Designing a nanobody against the FAD assembly factor SdhE

The target is SdhE from Hyphomicrobium album: MQDDLETRRRRAAYRAAHRGTKEMDIVLGRYAEARLASMSPTELAVFERLLALPDPLLNQWFTQGSVVDAGEFAGLIDGLRAHHGLSQLAAGEGFETK

The starting binder is a nanobody of 115 residues: QVQLQESGGGLVQAGGSLRLSCAASGSIADADTMTWYRQAPGKQREWVATMIRGGSTFYASSVEGRFTLSRDNAKNTVYLQMNSLKPEDTAVYYCNLDIDFDQYWGQGTQVTVSS

Folding the sequences together gives this model.
């Protein structure tokens, strides 16, 4: 159904920006704003599943500097870190994947 | 509407094991996440473990290697196997399901680990 995809994108954007912690709202909200329109249905499905995860788990992945244990989410987490890390580049090695 | 009921809590000595169950009144096959939280007296609720659709599991560092999530879709039940229990694991344990961004919570089951 056509409303499924566009409706899903709008819901994902809302949920990314309204998680209840300021840091995660900013990180996920900005990424959603930049990328949701270009996600394929398969990519959107993975993003929707990531949005269902508890903030402590997401924060653990963001702060550890490695996403090796993130499974299907590893690419998304890398992308989120890269998008956020452009403003944090002065910290050096925290930006790169691994 | 899905209703959740935790069970399997109790009193156990340090080093012991317990298995918590979270029985759902409806299918868990469509759940996006199945999560355990815990809350000790006077503390904020703490994330313990999450299973996602597809079966991958993730754990808080304080329990990794000691706790194991599993599920039985035919029984609509999520399990938390807790081994090598410590007094610090004493808390009320809550089951949570997220189904299409609707949150469902159990009422909690008490786990008490004596030293």
């Amino acid at each position: 159904m056509q409303d499924d995809l566009e409706t899903r994108r709008r819901r994902a954007a809302y949920r990314a920006a309204h998680r209840g912690t300021k840091e995660m709202d900013i990180v996920l909200g900005r990424y959603a704003e930049a990328r949701l329109a270009s996600m394929s249905p398969t990519e959107l499905a993975v993003f929707e599943r990531l949005l269902a995860l508890p903030d402590p788990l997401l924060n653990q992945w963001f702060t550890q500097g490695s996403v090796v244990d993130a499974g299907e989410f590893a690419g998304l987490i890398d992308g989120l870190r890269a998008h956020h890390g452009l403003s944090q580049l002065a910290a050096g090695e925290g930006f790169e994947t691994k | 509407q899905v209703q959740l009921q935790e069970s399997g809590g109790g009193l156990v000595q340090a080093g012991g094991s317990l298995r918590l169950s979270c029985a759902a009144s409806g299918s868990i096959a469509d759940a996006d996440t199945m999560t355990w939280y815990r809350q000790a007296p006077g503390k904020q609720r703490e994330w313990v473990a999450t299973m996602i659709r597809g079966g991958s599991t993730f754990y808080a560092s304080s329990v990794e290697g000691r706790f194991t999530l599993s599920r039985d879709n035919a029984k609509n039940t999520v399990y938390l196997q807790m081994n090598s229990l410590k007094p610090e694991d004493t808390a009320v344990y809550y089951c949570n399901l997220d189904i299409d961004f609707d949150q469902y919570w159990g009422q909690g089951t008490q786990v008490t680990v004596s030293s």

The site is mostly helical, including target R15, E48, L51, A52, P56, L57, Q60, W61 and F73, with loop residues such as L53, P54, D69 and A70. At the start, binder T33 in CDR1 rests on target A52 and L53, and binder framework W47 covers target P54, P56 and L57. The binder also makes contact through I52 and F58 in CDR2 and F101 in CDR3. Numbering runs sequentially along each chain and follows no antibody scheme.

All structures and binding changes here are computed predictions, not laboratory observations. Each variant is compared with the reference, meaning the best design so far.

If the binder undergoes the swap S56Q, its complex with the target is predicted to form about as readily. S56 in CDR2 has no steady contact, while glutamine reaches far enough to hydrogen-bond to the backbone of target D69. The new bond may merely replace one with water. The starting design remains the reference.

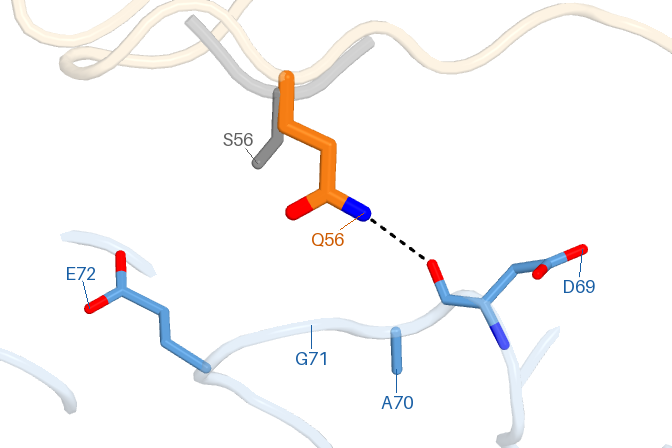
S56Q near target D69, A70, G71 and E72, with the old side chain gray, the new one orange and target residues blue. Throughout, dashed lines are the polar contacts of just the one model drawn; the discussion ignores those that don't recur across predictions.

The T35S swap in CDR1 is modelled as an affinity-neutral change. Threonine and serine both only graze target P54, so the methyl group that distinguishes them seems to contribute little. T35 stays.

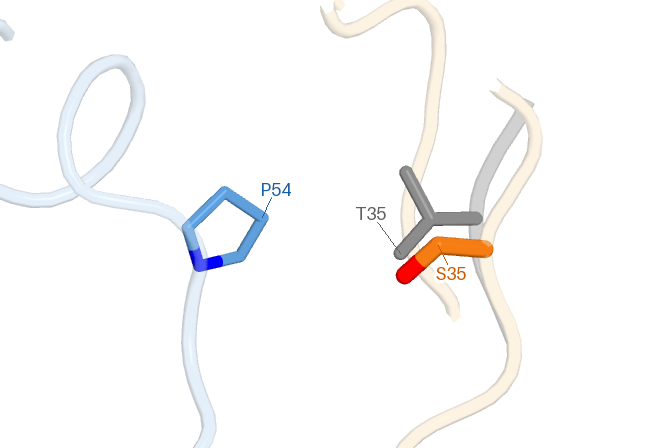
T35S beside target P54.

For D98N in CDR3, the computed call on binding is favorable. Aspartate hardly meets target A52, whereas asparagine hydrogen-bonds to its backbone. An amide can donate a hydrogen to a backbone carbonyl, which a charged carboxylate cannot, and this probably explains the gain. Elsewhere, binder T50 meets target L57 and binder F58 meets target D69, although binder R53 comes near the similarly positive target R49. This variant becomes the reference.

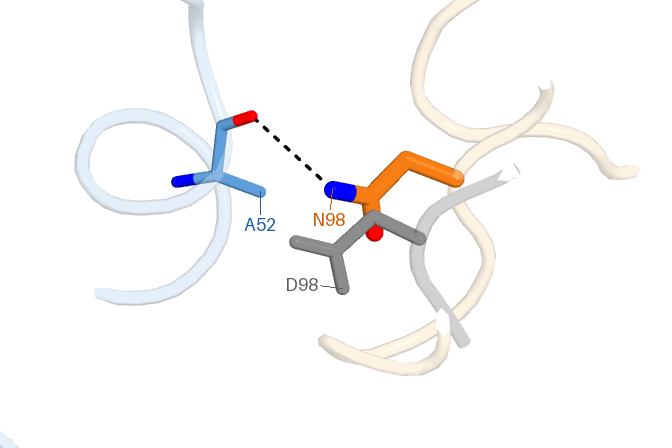
D98N beside target A52.

For the T35N variant, predicted affinity holds steady. Asparagine brushes target P54 just as lightly as threonine does, and here the amide finds no hydrogen-bond partner on the target. The swap is not kept.

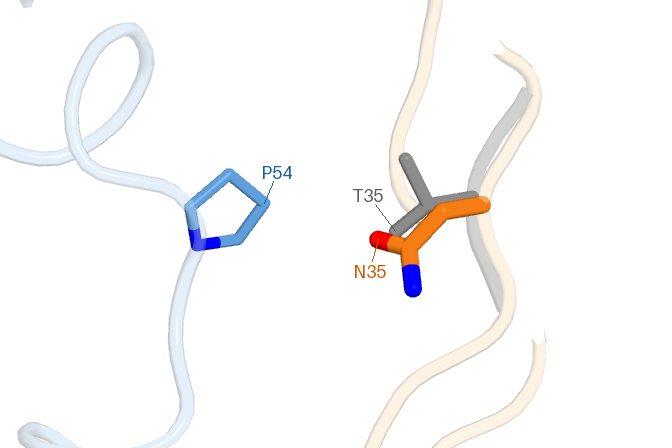
T35N beside target P54.

With Y59F in CDR2, the complex is expected to form as readily as before. Either residue hydrogen-bonds to target Q60 through its own backbone, which suggests why the tyrosine hydroxyl is dispensable. The reference keeps Y59.

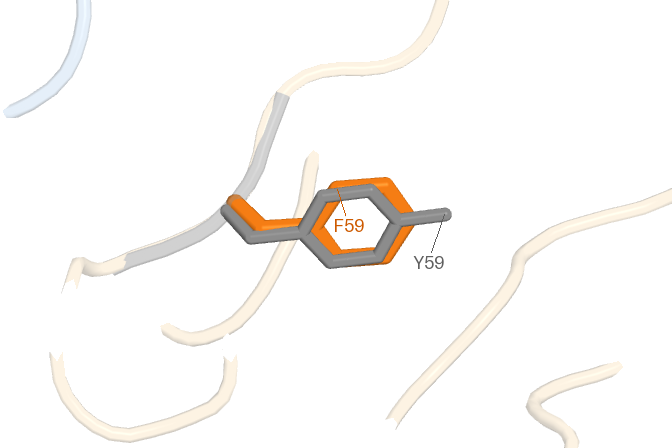
Y59F, with no target residue near enough to draw.

D32L in CDR1 is predicted to be an affinity-enhancing change. Aspartate only skims target R49, despite their opposite charges, while leucine settles against target A52. A nonpolar contact apparently serves better than a loosely placed charge.

The surroundings adjust too, and may share in the gain. Binder T33 regains its starting contact with target A52, binder T50 moves from target L57 to P54, and binder F58 trades target D69 for A70. Binder R53 also parts from target R49. The reference now carries D32L and D98N.

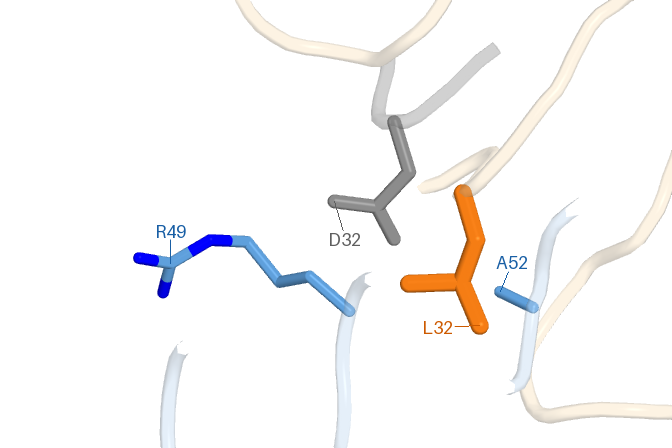
D32L with target R49 and A52.

For F58L in CDR2, the computed verdict on binding is strongly unfavorable. Phenylalanine spans target L57, W61 and A70, but leucine reaches only W61. The backbones of binder Y59 and S61 also lose their hydrogen bonds to target Q60. The broad ring probably both covers this hydrophobic patch and steadies the neighboring binder chain. F58 stays.

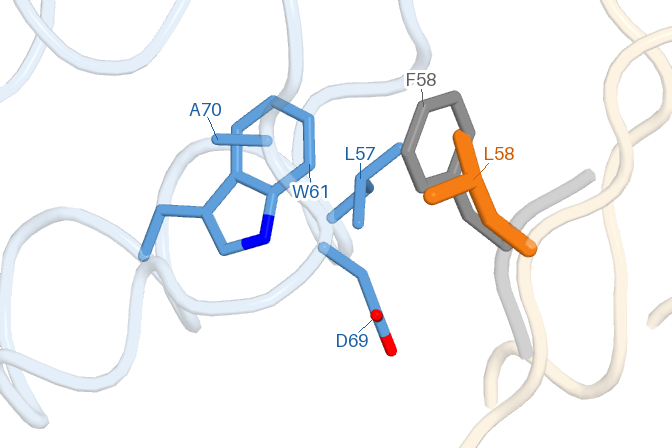
F58L among target L57, W61, D69 and A70.

For the N98W variant, modelled affinity declines sharply. Tryptophan lies against target R15 and A52 but gives up asparagine's hydrogen bond. Binder F101 gains target R11 and E48, yet binder F58 leaves target A70, and the backbone bonds from binder Y59 and S61 to target Q60 disappear. The bulky ring seems to win local contact at the expense of the wider fit. N98 stays.

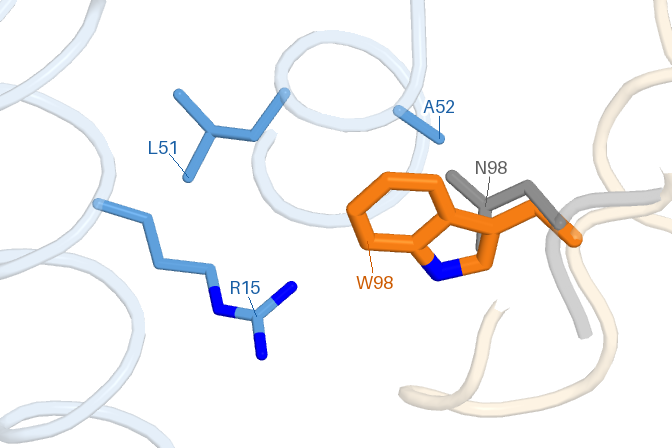
N98W with target R15, L51 and A52, the old binder laid onto the new pose.

If the binder reverts through N98D, the complex is predicted to form less readily. The hydrogen bond to the backbone of target A52 gives way to a glancing contact, and binder F58 loses target A70. Since the two side chains are nearly the same size, this points to a preference for the neutral amide, one that persists with L32 present. The reference is unchanged.

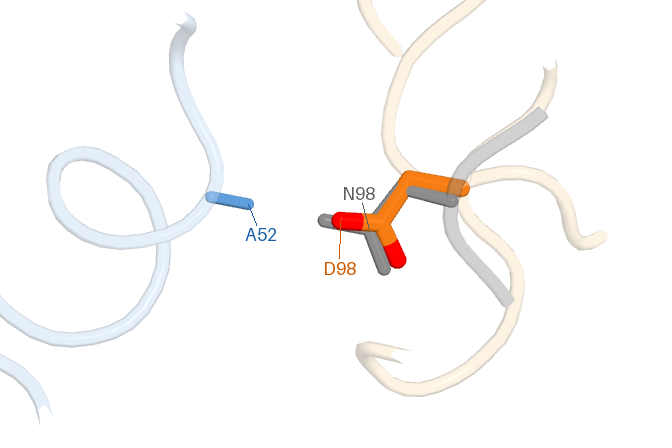
N98D beside target A52.

F101L in CDR3 is computed to be affinity-neutral. Phenylalanine rests on target R15, L51 and A52, whereas leucine meets target E48 and R49 in a shifted pose. Binder L32 moves from target A52 to R49, and binder T33 leaves target A52 and L53. Meanwhile, binder T50 and I52 pick up target L57 and W61, respectively. Gains and losses appear to balance, and F101 stays.

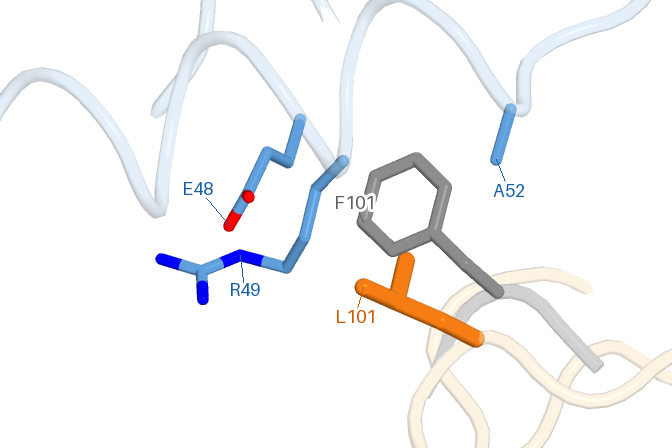
F101L with target E48, R49 and A52, the old binder superimposed on the new pose.

When T33V in CDR1 is evaluated, the predicted effect on binding is unfavorable. Valine has nearly the shape of threonine and touches the same target residues, A52 and L53, so its own contacts do not explain the result. Farther off, binder N98 loses its bond to target A52, binder S61 its backbone bond to target Q60, and binder F101 its contact with target L51. Binder T50 gains target L57, while binder R53 nears target R49. The threonine hydroxyl may help position the loops, and T33 is retained.

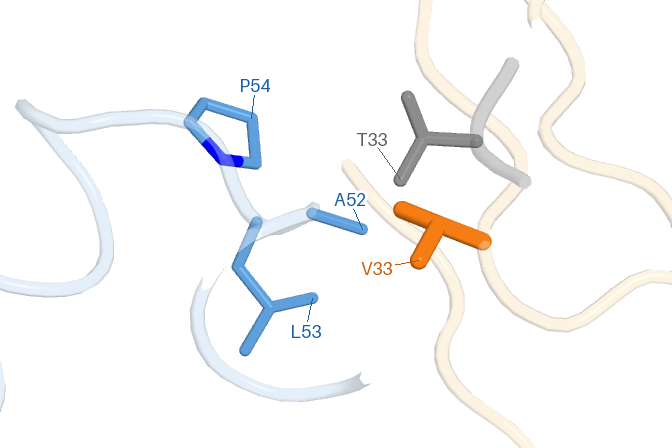
T33V with target A52, L53 and P54.

For the T35M variant, expected affinity declines. Methionine makes real contact with target P54, which threonine only grazes. However, binder N98 and S61 lose the same hydrogen bonds as with T33V, binder F58 leaves target A70, and binder R53 approaches target R49. Since serine and asparagine are tolerated here, the longer side chain probably crowds the interface. T35 stays.

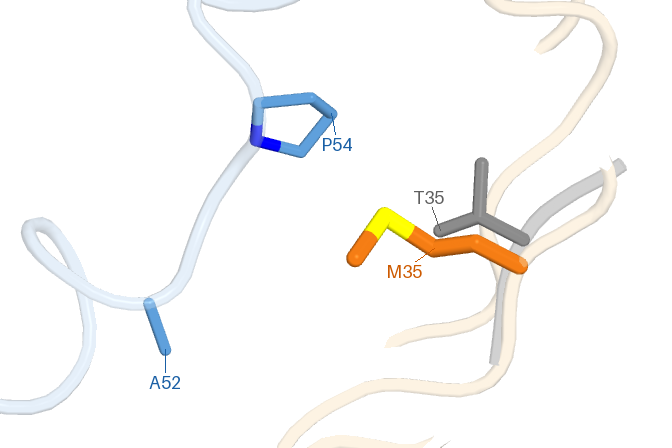
T35M with target A52 and P54.

If the binder takes on F101W, the modelled complex forms about as readily. Tryptophan covers target R15, L51 and A52 just as phenylalanine does, so the larger ring finds no new partner. Binder N98 loses its bond to target A52, showing that this loss does not always bring a predicted penalty. The reference keeps F101.

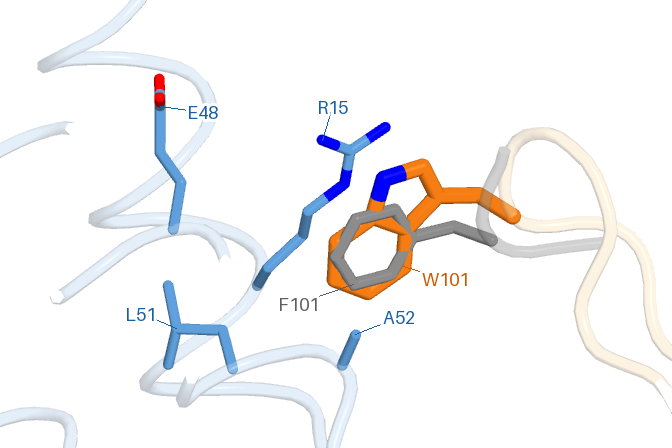
F101W among target R15, E48, L51 and A52.

F101V is predicted to be an affinity-reducing change. Valine gives up the ring's contacts with target R15, L51 and A52 and finds no lasting replacement. As the pose shifts, binder L32 and T33 leave target A52, binder T50 moves from target P54 to L57, and binder I52 gains target W61. Binder R53 again nears target R49, possibly adding repulsion to the lost packing. The swap is dropped.

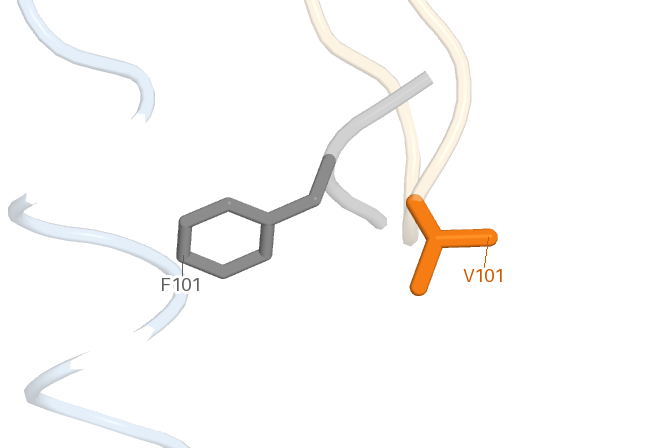
F101V, with the old binder laid onto the new pose and no target residue near enough to draw.

For I52W in CDR2, the computed call on binding is strongly unfavorable. Isoleucine sits against target F73, while tryptophan lies on target R49 and L53 instead. Binder T33 loses target A52, and binder F58 loses target A70. The large ring plausibly keeps its neighbors from seating properly, and the reference is unchanged.

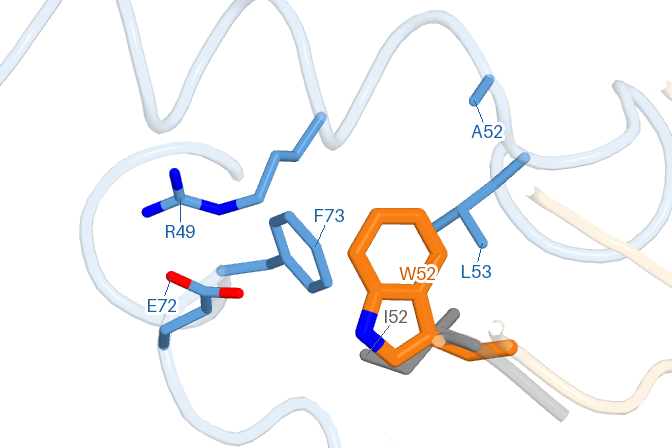
I52W among target R49, A52, L53, E72 and F73.

For the F101Q variant, predicted affinity holds steady. Glutamine keeps none of the ring's contacts and forms no stable ones of its own. The pose shifts much as with leucine: binder L32 moves to target R49, binder T33 leaves target A52 and L53, and binder T50 and I52 gain target L57 and W61. Losing the ring therefore cannot by itself explain valine's result. Valine's branching close to the backbone might suit the loop poorly, but the contacts do not settle this. F101 stays.

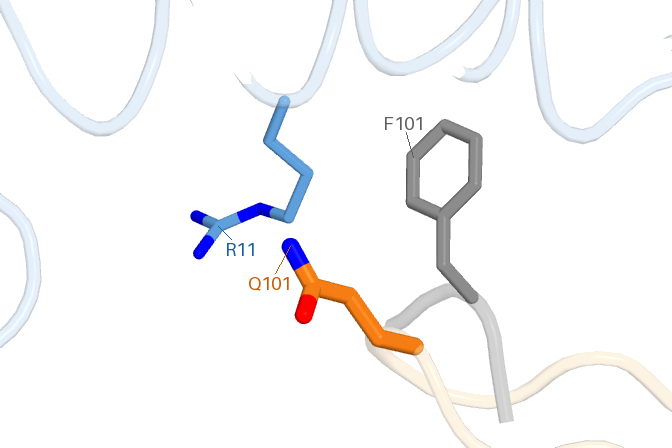
F101Q with target R11, the old binder superimposed on the new pose.

If the binder undergoes I52T, its complex with the target is expected to form more readily. Isoleucine's contact with target F73 goes, and threonine only brushes target L53, so these contacts do not account for the gain. Taken with the tryptophan result, it suggests that a smaller, more polar residue fits here more easily. This variant becomes the reference.

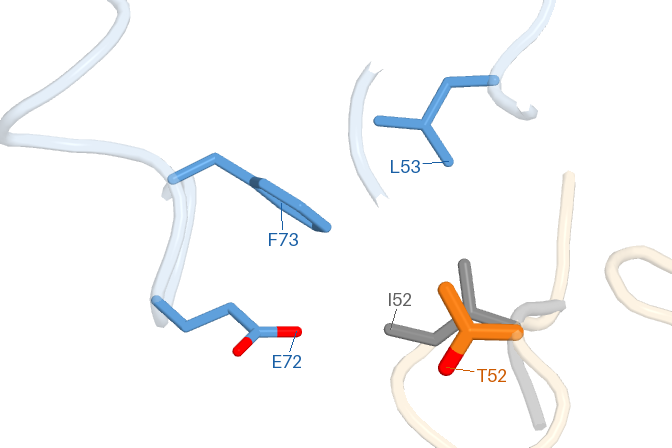
I52T with target L53, E72 and F73.

The best design overall combines D32L, I52T and D98N. It is predicted to bind far better than the starting nanobody, and its interface is modelled with confidence.

Its sequence is: QVQLQESGGGLVQAGGSLRLSCAASGSIADALTMTWYRQAPGKQREWVATMTRGGSTFYASSVEGRFTLSRDNAKNTVYLQMNSLKPEDTAVYYCNLNIDFDQYWGQGTQVTVSS

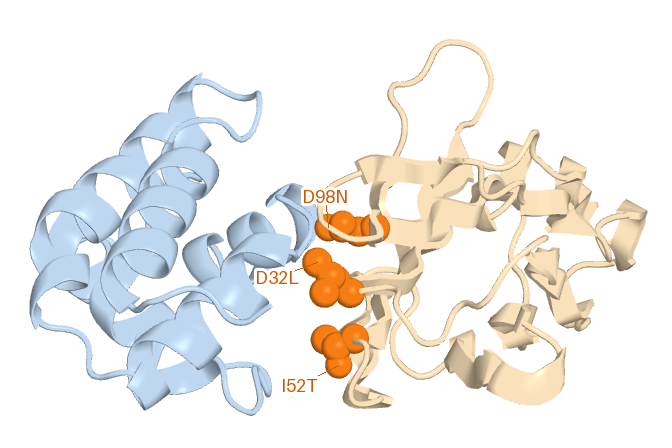
The final complex, with the target pale blue, the binder pale orange and the side chains changed by D32L, I52T and D98N as orange spheres.

The predictions favor a binder that holds two neighboring patches of SdhE. Around target A52, they favor nonpolar leucine at binder position 32, threonine over valine at 33, and asparagine at 98 to bond with the target backbone. Binder F101 adds contact with target R15, L51 and A52, though leucine, tryptophan and glutamine do about as well. On the other patch, they favor an aromatic ring at binder position 58, which in the final design spans target L57, W61, A70 and F73. In support, binder W47 covers target P56 and L57, binder T50 meets target P54, and binder Y59 and S61 hydrogen-bond to target Q60.

Binder positions 35 and 52 are predicted to do best with compact polar side chains. The swaps to avoid are those that add bulk at 35, 52 or 98, restore aspartate at 32 or 98, put valine at 33 or 101, or shrink the ring at 58 to leucine. In these models, a new contact is worth having only if the rest of the interface can accommodate it.